The target was a bacterial adenylate kinase.

Target sequence: MLYLIGGSSRSGKTTTAKRMLAETKIPYFSLDYLMMGIANGVPEMDINPTDGDFKNGQRLWKIINPLMTAMVENKIDYIIEGVQLIPSHVSQFEQYYLGNVKTCFIGIAEINIENNIDKMKFHSSMTENDGLRNLDHFQIKSELERIKTDSIRIKEECQKYNLQYFESSLNFNETIETIIAYLT

Starting minibinder: GDDDDDDDDREEQLKSIVKKLRIIARALSRLGPKASRLAKKIIRGILKYLKENNDDDYEYYLDELEKS

Nothing here was measured in a lab: the structures are computed, and every effect was judged from a prediction of the interface.

## Step 1: positions 24 and 46

What the Ile24 to Tyr, Ile46 to Ser variant did to predicted binding, relative to the starting design, was reduce it. Ile24, on the binder's first helix, had rested against target Leu67 and Met71, and Ile46, on the second, against target Tyr33 and Gly37. The variant had no reliable pose. Tyrosine may have been too bulky, or serine too small and polar, for these greasy patches. Both edits were dropped.

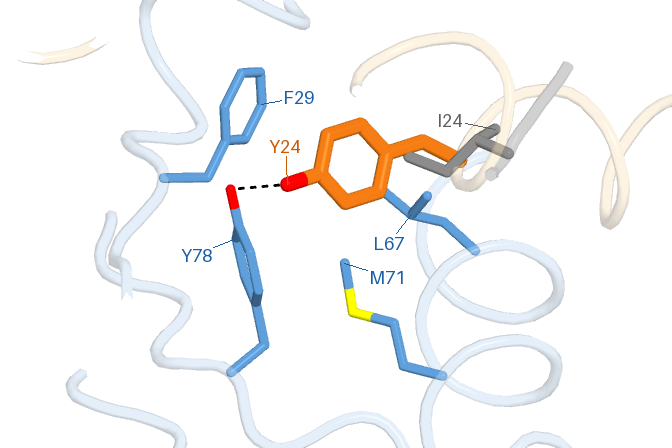
Ile24 to Tyr near target Leu67 and Met71, with the old side chain gray, the new one orange and target residues blue. These views use one predicted model apiece and draw its polar contacts as dashes; the text goes by what most predictions agree on, which may be fewer bonds.

## Step 2: positions 23 and 41

Ile23 to Leu with Lys41 to Met weakened predicted affinity. Binder Ile23 had only grazed target Ile76, whereas Lys41, on the second helix, had made a salt bridge to target Glu44. Uncharged methionine cannot do that, which was a plausible cause, though the model could not place the variant with confidence. Neither edit was kept.

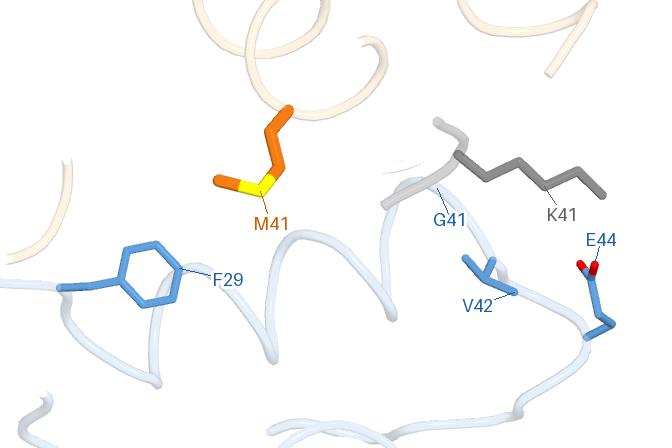
Lys41 to Met near target Val42 and Glu44, with the variant overlaid on the earlier pose.

## Step 3: positions 13 and 20

The Gln13 to Asn, Lys20 to Leu variant behaved as a greatly improved binder in the prediction. Both positions lie on the first helix. Gln13 had lacked a stable contact, but the shorter asparagine met target Leu21, Pro27 and Tyr28 and hydrogen bonded to the Tyr28 backbone. Lys20 had leaned on target Tyr78, while leucine also reached Phe29 and Met71, a hydrophobic cluster that probably suited it better than a charged residue.

The binder shifted, bringing its Asp9 into a salt bridge with target Lys25 and its Ser16 against target Pro27. The two edits shared the credit, and this became the working design.

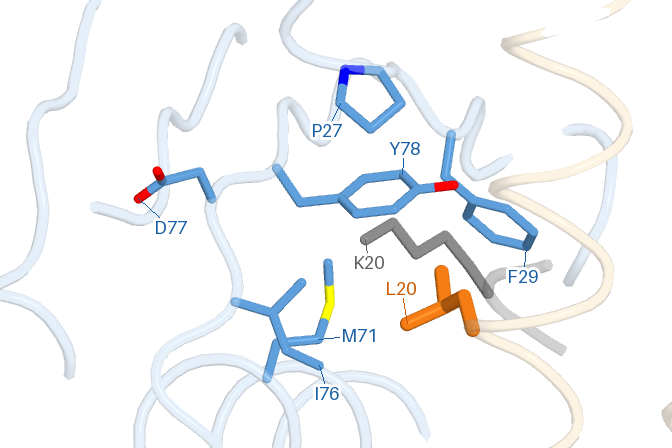
Lys20 to Leu among target Phe29, Met71 and Tyr78.

## Step 4: positions 28 and 41

What Leu28 to Asn and Lys41 to Arg did to modelled binding was reduce it sharply. Binder Leu28, on the first helix, had brushed target Pro66, and asparagine found no lasting partner. Arginine kept the bridge to target Glu44 and added contact with Val42 and a hydrogen bond to the Gly41 backbone. However, the pose moved and binder Ile46 left target Leu34, so the local gains may have come at the expense of the overall fit. The pair was discarded.

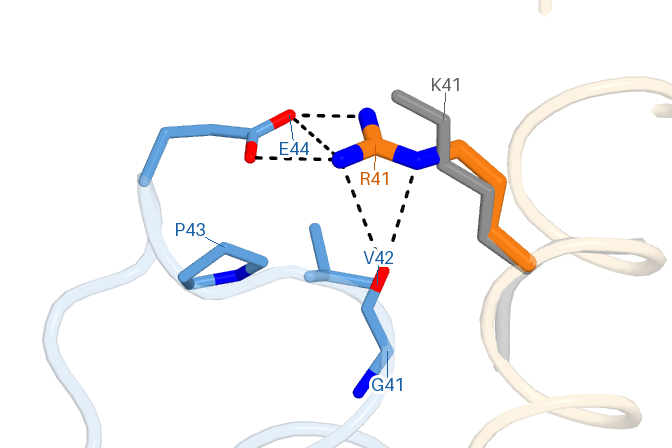
Lys41 to Arg beside target Gly41, Val42 and Glu44.

## Step 5: positions 46 and 63

Ile46 to Val with Asp63 to Lys greatly weakened predicted affinity. Binder Ile46 had sat against target Tyr33 and Leu34, but valine met only Gly37. As the binder moved, its Asp9 lost target Leu21 and Lys25. Position 63, on the third helix, had no persistent target contact with either residue, so any effect of its charge reversal was presumably indirect. The working design stood.

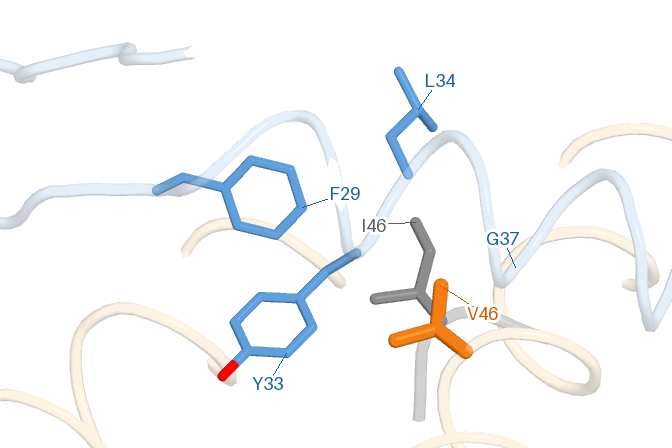
Ile46 to Val near target Tyr33, Leu34 and Gly37.

## Step 6: positions 20 and 46

The Leu20 to Lys, Ile46 to Tyr variant was predicted to be a severely compromised binder, with no dependable pose. It put a charge back beside target Phe29, Met71 and Tyr78, and a large ring where isoleucine had fitted against target Tyr33 and Leu34. Either could have done the damage, and both were dropped.

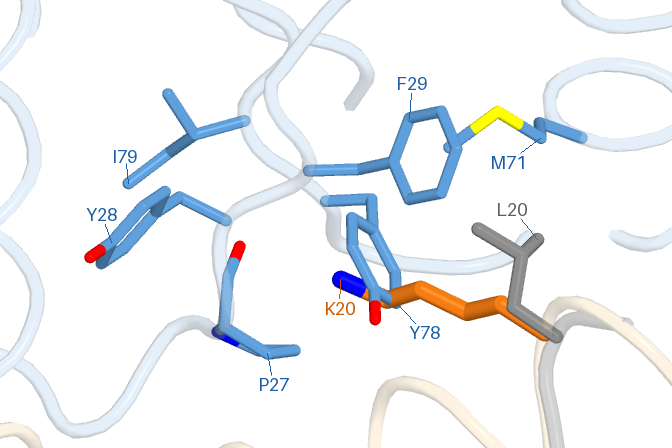
Leu20 to Lys near target Phe29, Met71 and Tyr78, with the variant superimposed on the earlier pose.

## Step 7: positions 41 and 46

What Lys41 to Arg and Ile46 to Asn did to expected binding was cut it steeply, and no trustworthy pose emerged. Arginine could in principle still pair with target Glu44, while asparagine offered a polar amide to the hydrophobic surface of target Tyr33 and Leu34. That mismatch seemed a likely cause, but arginine had also featured in the loss at step 4. Neither edit stayed.

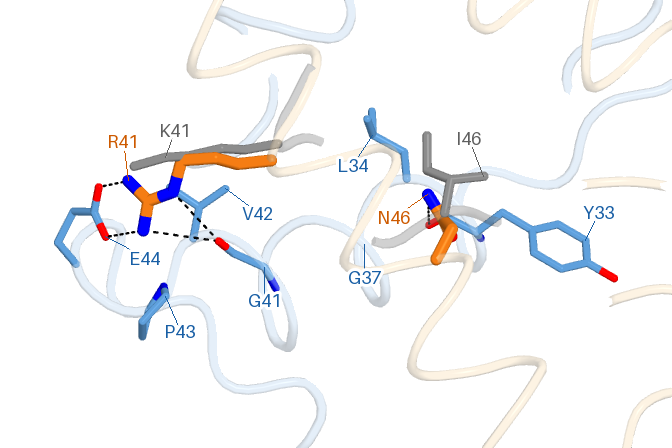
Lys41 to Arg and Ile46 to Asn, with target Tyr33, Leu34, Val42 and Glu44.

## Step 8: positions 16 and 63

Ser16 to Ala with Asp63 to Lys lowered computed affinity by a wide margin and left the pose uncertain. Ser16, on the binder's first helix, had nestled against target Pro27 and Tyr78, with a backbone hydrogen bond to the latter. Alanine keeps the backbone, so losing the hydroxyl would not obviously break that bond. With Asp63 to Lys also present, the blame was unclear, and both were set aside.

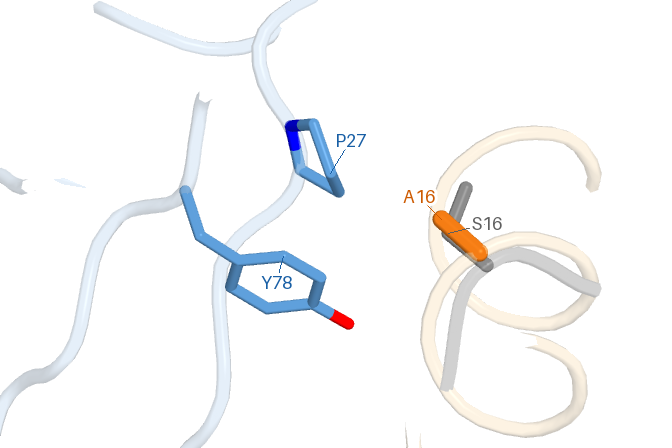
Ser16 to Ala beside target Pro27 and Tyr78.

## Step 9: positions 16 and 46

The Ser16 to Val, Ile46 to Val variant came out as a much poorer binder in the model, again without a convincing pose. Branched valine may have crowded the serine's place beside target Pro27 and Tyr78, although bulk could not explain the alanine result. At binder position 46, valine offered one carbon less to target Tyr33 and Leu34. The working design was unchanged.

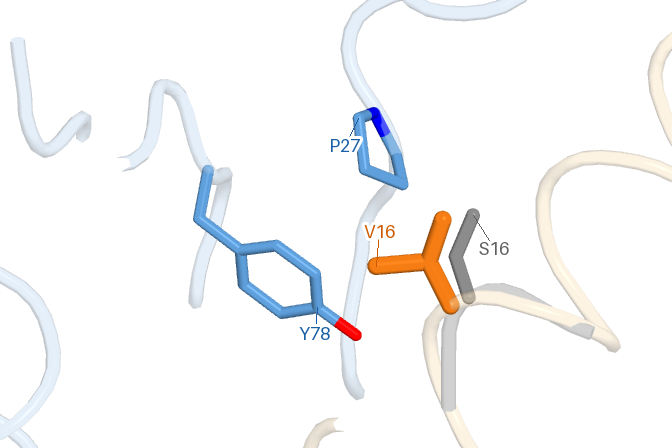
Ser16 to Val beside target Pro27 and Tyr78.

## Step 10: positions 20 and 21

What Leu20 to Phe and Leu21 to Pro did to predicted binding was reduce it heavily. Phenylalanine kept target Phe29 and reached Leu67, but gave up Met71 and Tyr78. Binder Leu21 had only skimmed target Phe29, and proline held no contact. Proline also lacks the backbone NH that a helix needs, so it may have distorted the first helix. The pose shifted, binder Ser16 lost target Tyr78, and the edits were dropped.

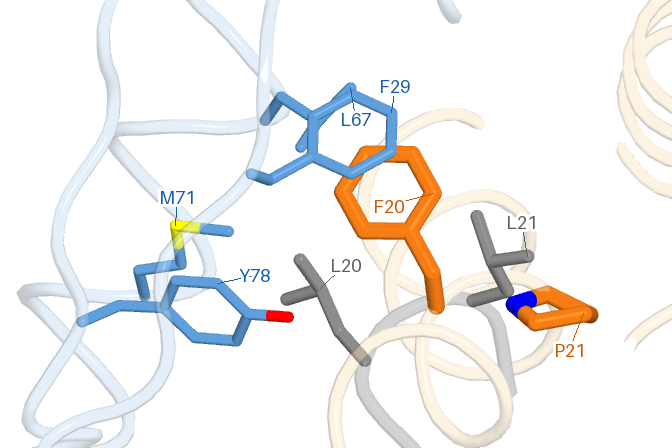
Leu20 to Phe and Leu21 to Pro, with target Phe29, Leu67, Met71 and Tyr78.

## Step 11: positions 37 and 46

Arg37 to Lys with Ile46 to Val left predicted affinity about as it was. Position 37, on the binder's second helix, had no regular target partner before or after. Valine held target Tyr33 but not Leu34, and binder Leu38 traded target Val42 for Met45. Valine thus looked tolerable, which pointed toward Asp63 to Lys and Ser16 to Val as the likelier problems in steps 5 and 9. Neither edit was adopted.

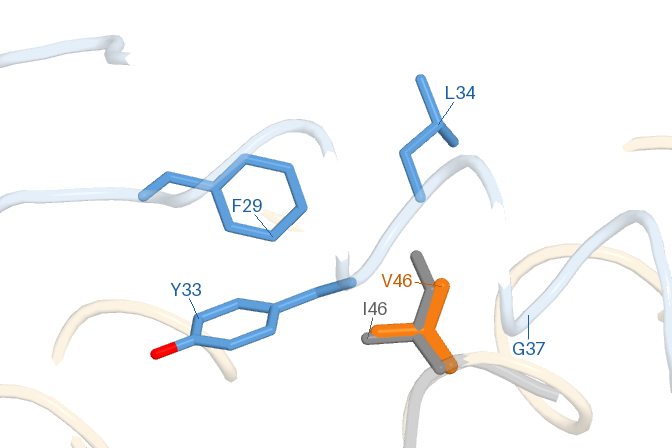
Ile46 to Val with target Phe29, Tyr33, Leu34 and Gly37.

## Step 12: positions 9 and 13

The Asp9 to Trp, Asn13 to Leu variant behaved as a far weaker binder computationally. Binder Asp9 had touched target Leu21 and paired with Lys25, whereas tryptophan lay against Lys18. Leucine still met target Tyr28 but lost Leu21 and Pro27, and its side chain could not hydrogen bond. Removing two polar anchors probably let the first helix slide, and binder Ile17 came off target Phe29 and Tyr33. Both edits were rejected.

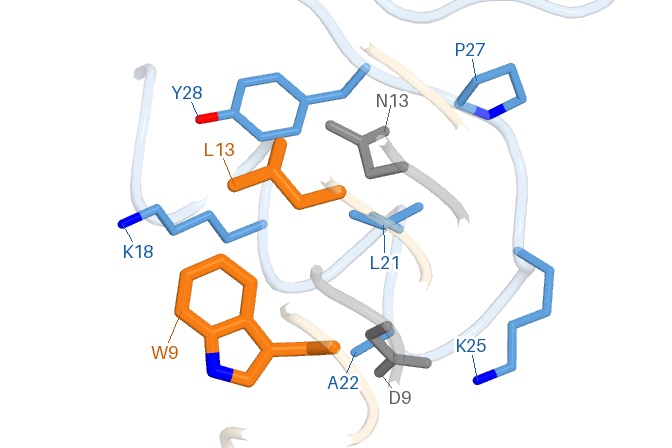
Asn13 to Leu and Asp9 to Trp near target Lys18, Leu21, Lys25 and Tyr28.

## Step 13: positions 12 and 24

What Glu12 to Phe and Ile24 to Leu did to predicted binding was improve it greatly. Glu12, on the binder's first helix, had made no consistent contact. Phenylalanine lay against target Leu21, Lys25 and Pro27, where two nonpolar residues and lysine's hydrocarbon stem could accommodate a ring.

Leu24 kept isoleucine's contact with target Leu67, and leucine generally suits a helix better. The pose adjusted so that binder Ile23, Ala27 and Leu28 met target Ala70, Pro66 and Ile63, respectively. The ring was the more visible gain, but neither edit was tested alone. Both entered the working design.

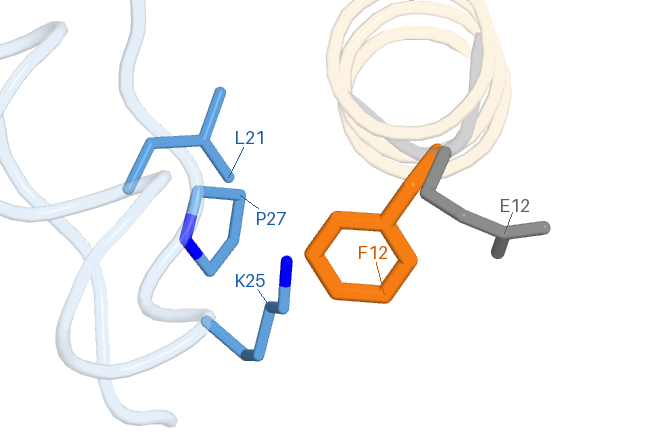
Glu12 to Phe against target Leu21, Lys25 and Pro27.

## Step 14: positions 5 and 45

Asp5 to Leu with Gly45 to Ala left modelled affinity essentially unchanged. Near the binder's N-terminus, leucine reached target Lys18 and Leu21 where aspartate had no settled contact. On the second helix, alanine turned glycine's faint contact with target Gly37 and Gly41 into proper packing. Binder Phe12 lost target Leu21, however, which may have offset the gains. The edits were not carried forward.

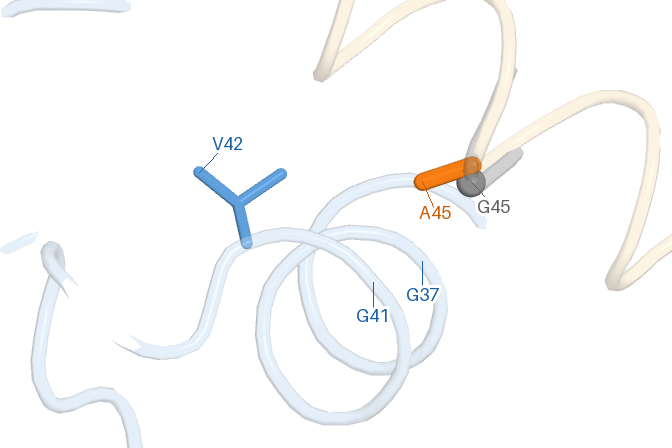
Gly45 to Ala near target Gly37, Gly41 and Val42.

## Step 15: positions 23 and 46

The Ile23 to Thr, Ile46 to Val variant was predicted to bind about as well as the working design. Binder Ile23 had rested on target Ala70, while threonine only grazed Ala70 and Ile76, suggesting that this contact mattered little. Valine kept both target Tyr33 and Leu34, again looking like an adequate substitute. Neither edit was retained.

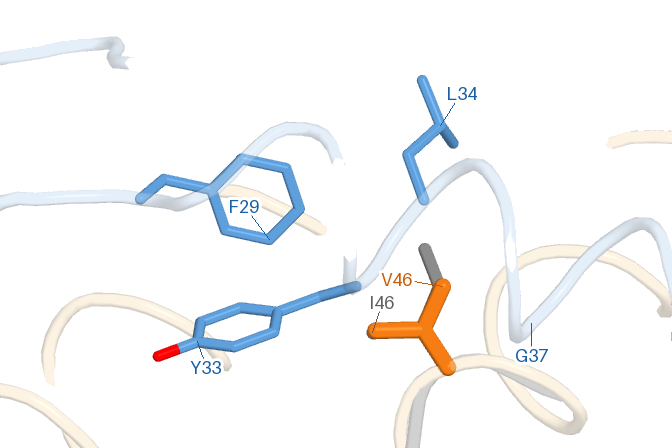
Ile46 to Val alongside target Tyr33 and Leu34.

## The final design

The best design came from step 13 and carried Glu12 to Phe, Gln13 to Asn, Lys20 to Leu and Ile24 to Leu. It was predicted to bind far better than the start, with a confidently modelled interface.

Final sequence: GDDDDDDDDREFNLKSIVKLLRILARALSRLGPKASRLAKKIIRGILKYLKENNDDDYEYYLDELEKS

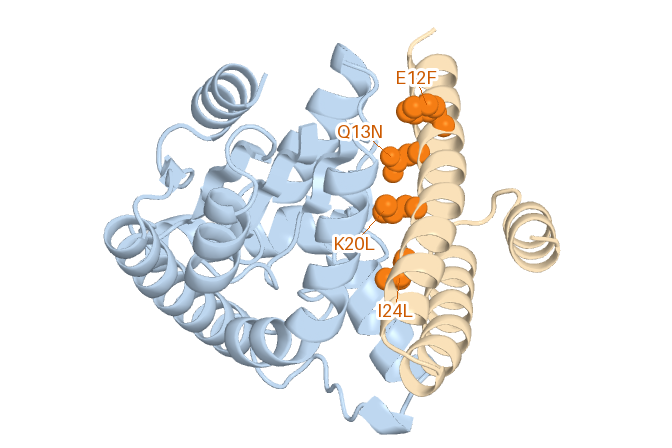
The final complex, with the target pale blue, the binder pale orange and the changed side chains as orange spheres.

## What the target wanted

The predictions favored a binder whose first helix presented a mostly hydrophobic face: Phe12 on target Leu21, Lys25 and Pro27, Ile17 on target Phe29 and Tyr33, and Leu20 and Leu24 on the patch formed by target Phe29, Leu67, Met71 and Tyr78. Small polar residues accompanied them, with binder Asp9 pairing with target Lys25, Asn13 bonding to the target Tyr28 backbone and Ser16 tucked beside target Tyr78.

On the binder's second helix, they favored Lys41 opposite target Glu44 and isoleucine or valine at position 46, which joined Tyr49 and Leu50 around target Tyr33.

Since edits always came in pairs, the warnings were tentative. The predictions went against variants with lysine at binder position 20, large rings at 20 or 24, polar or aromatic residues at 46, proline within the first helix, lysine at 63, or replacements for Asp9, Asn13, Ser16 or Lys41.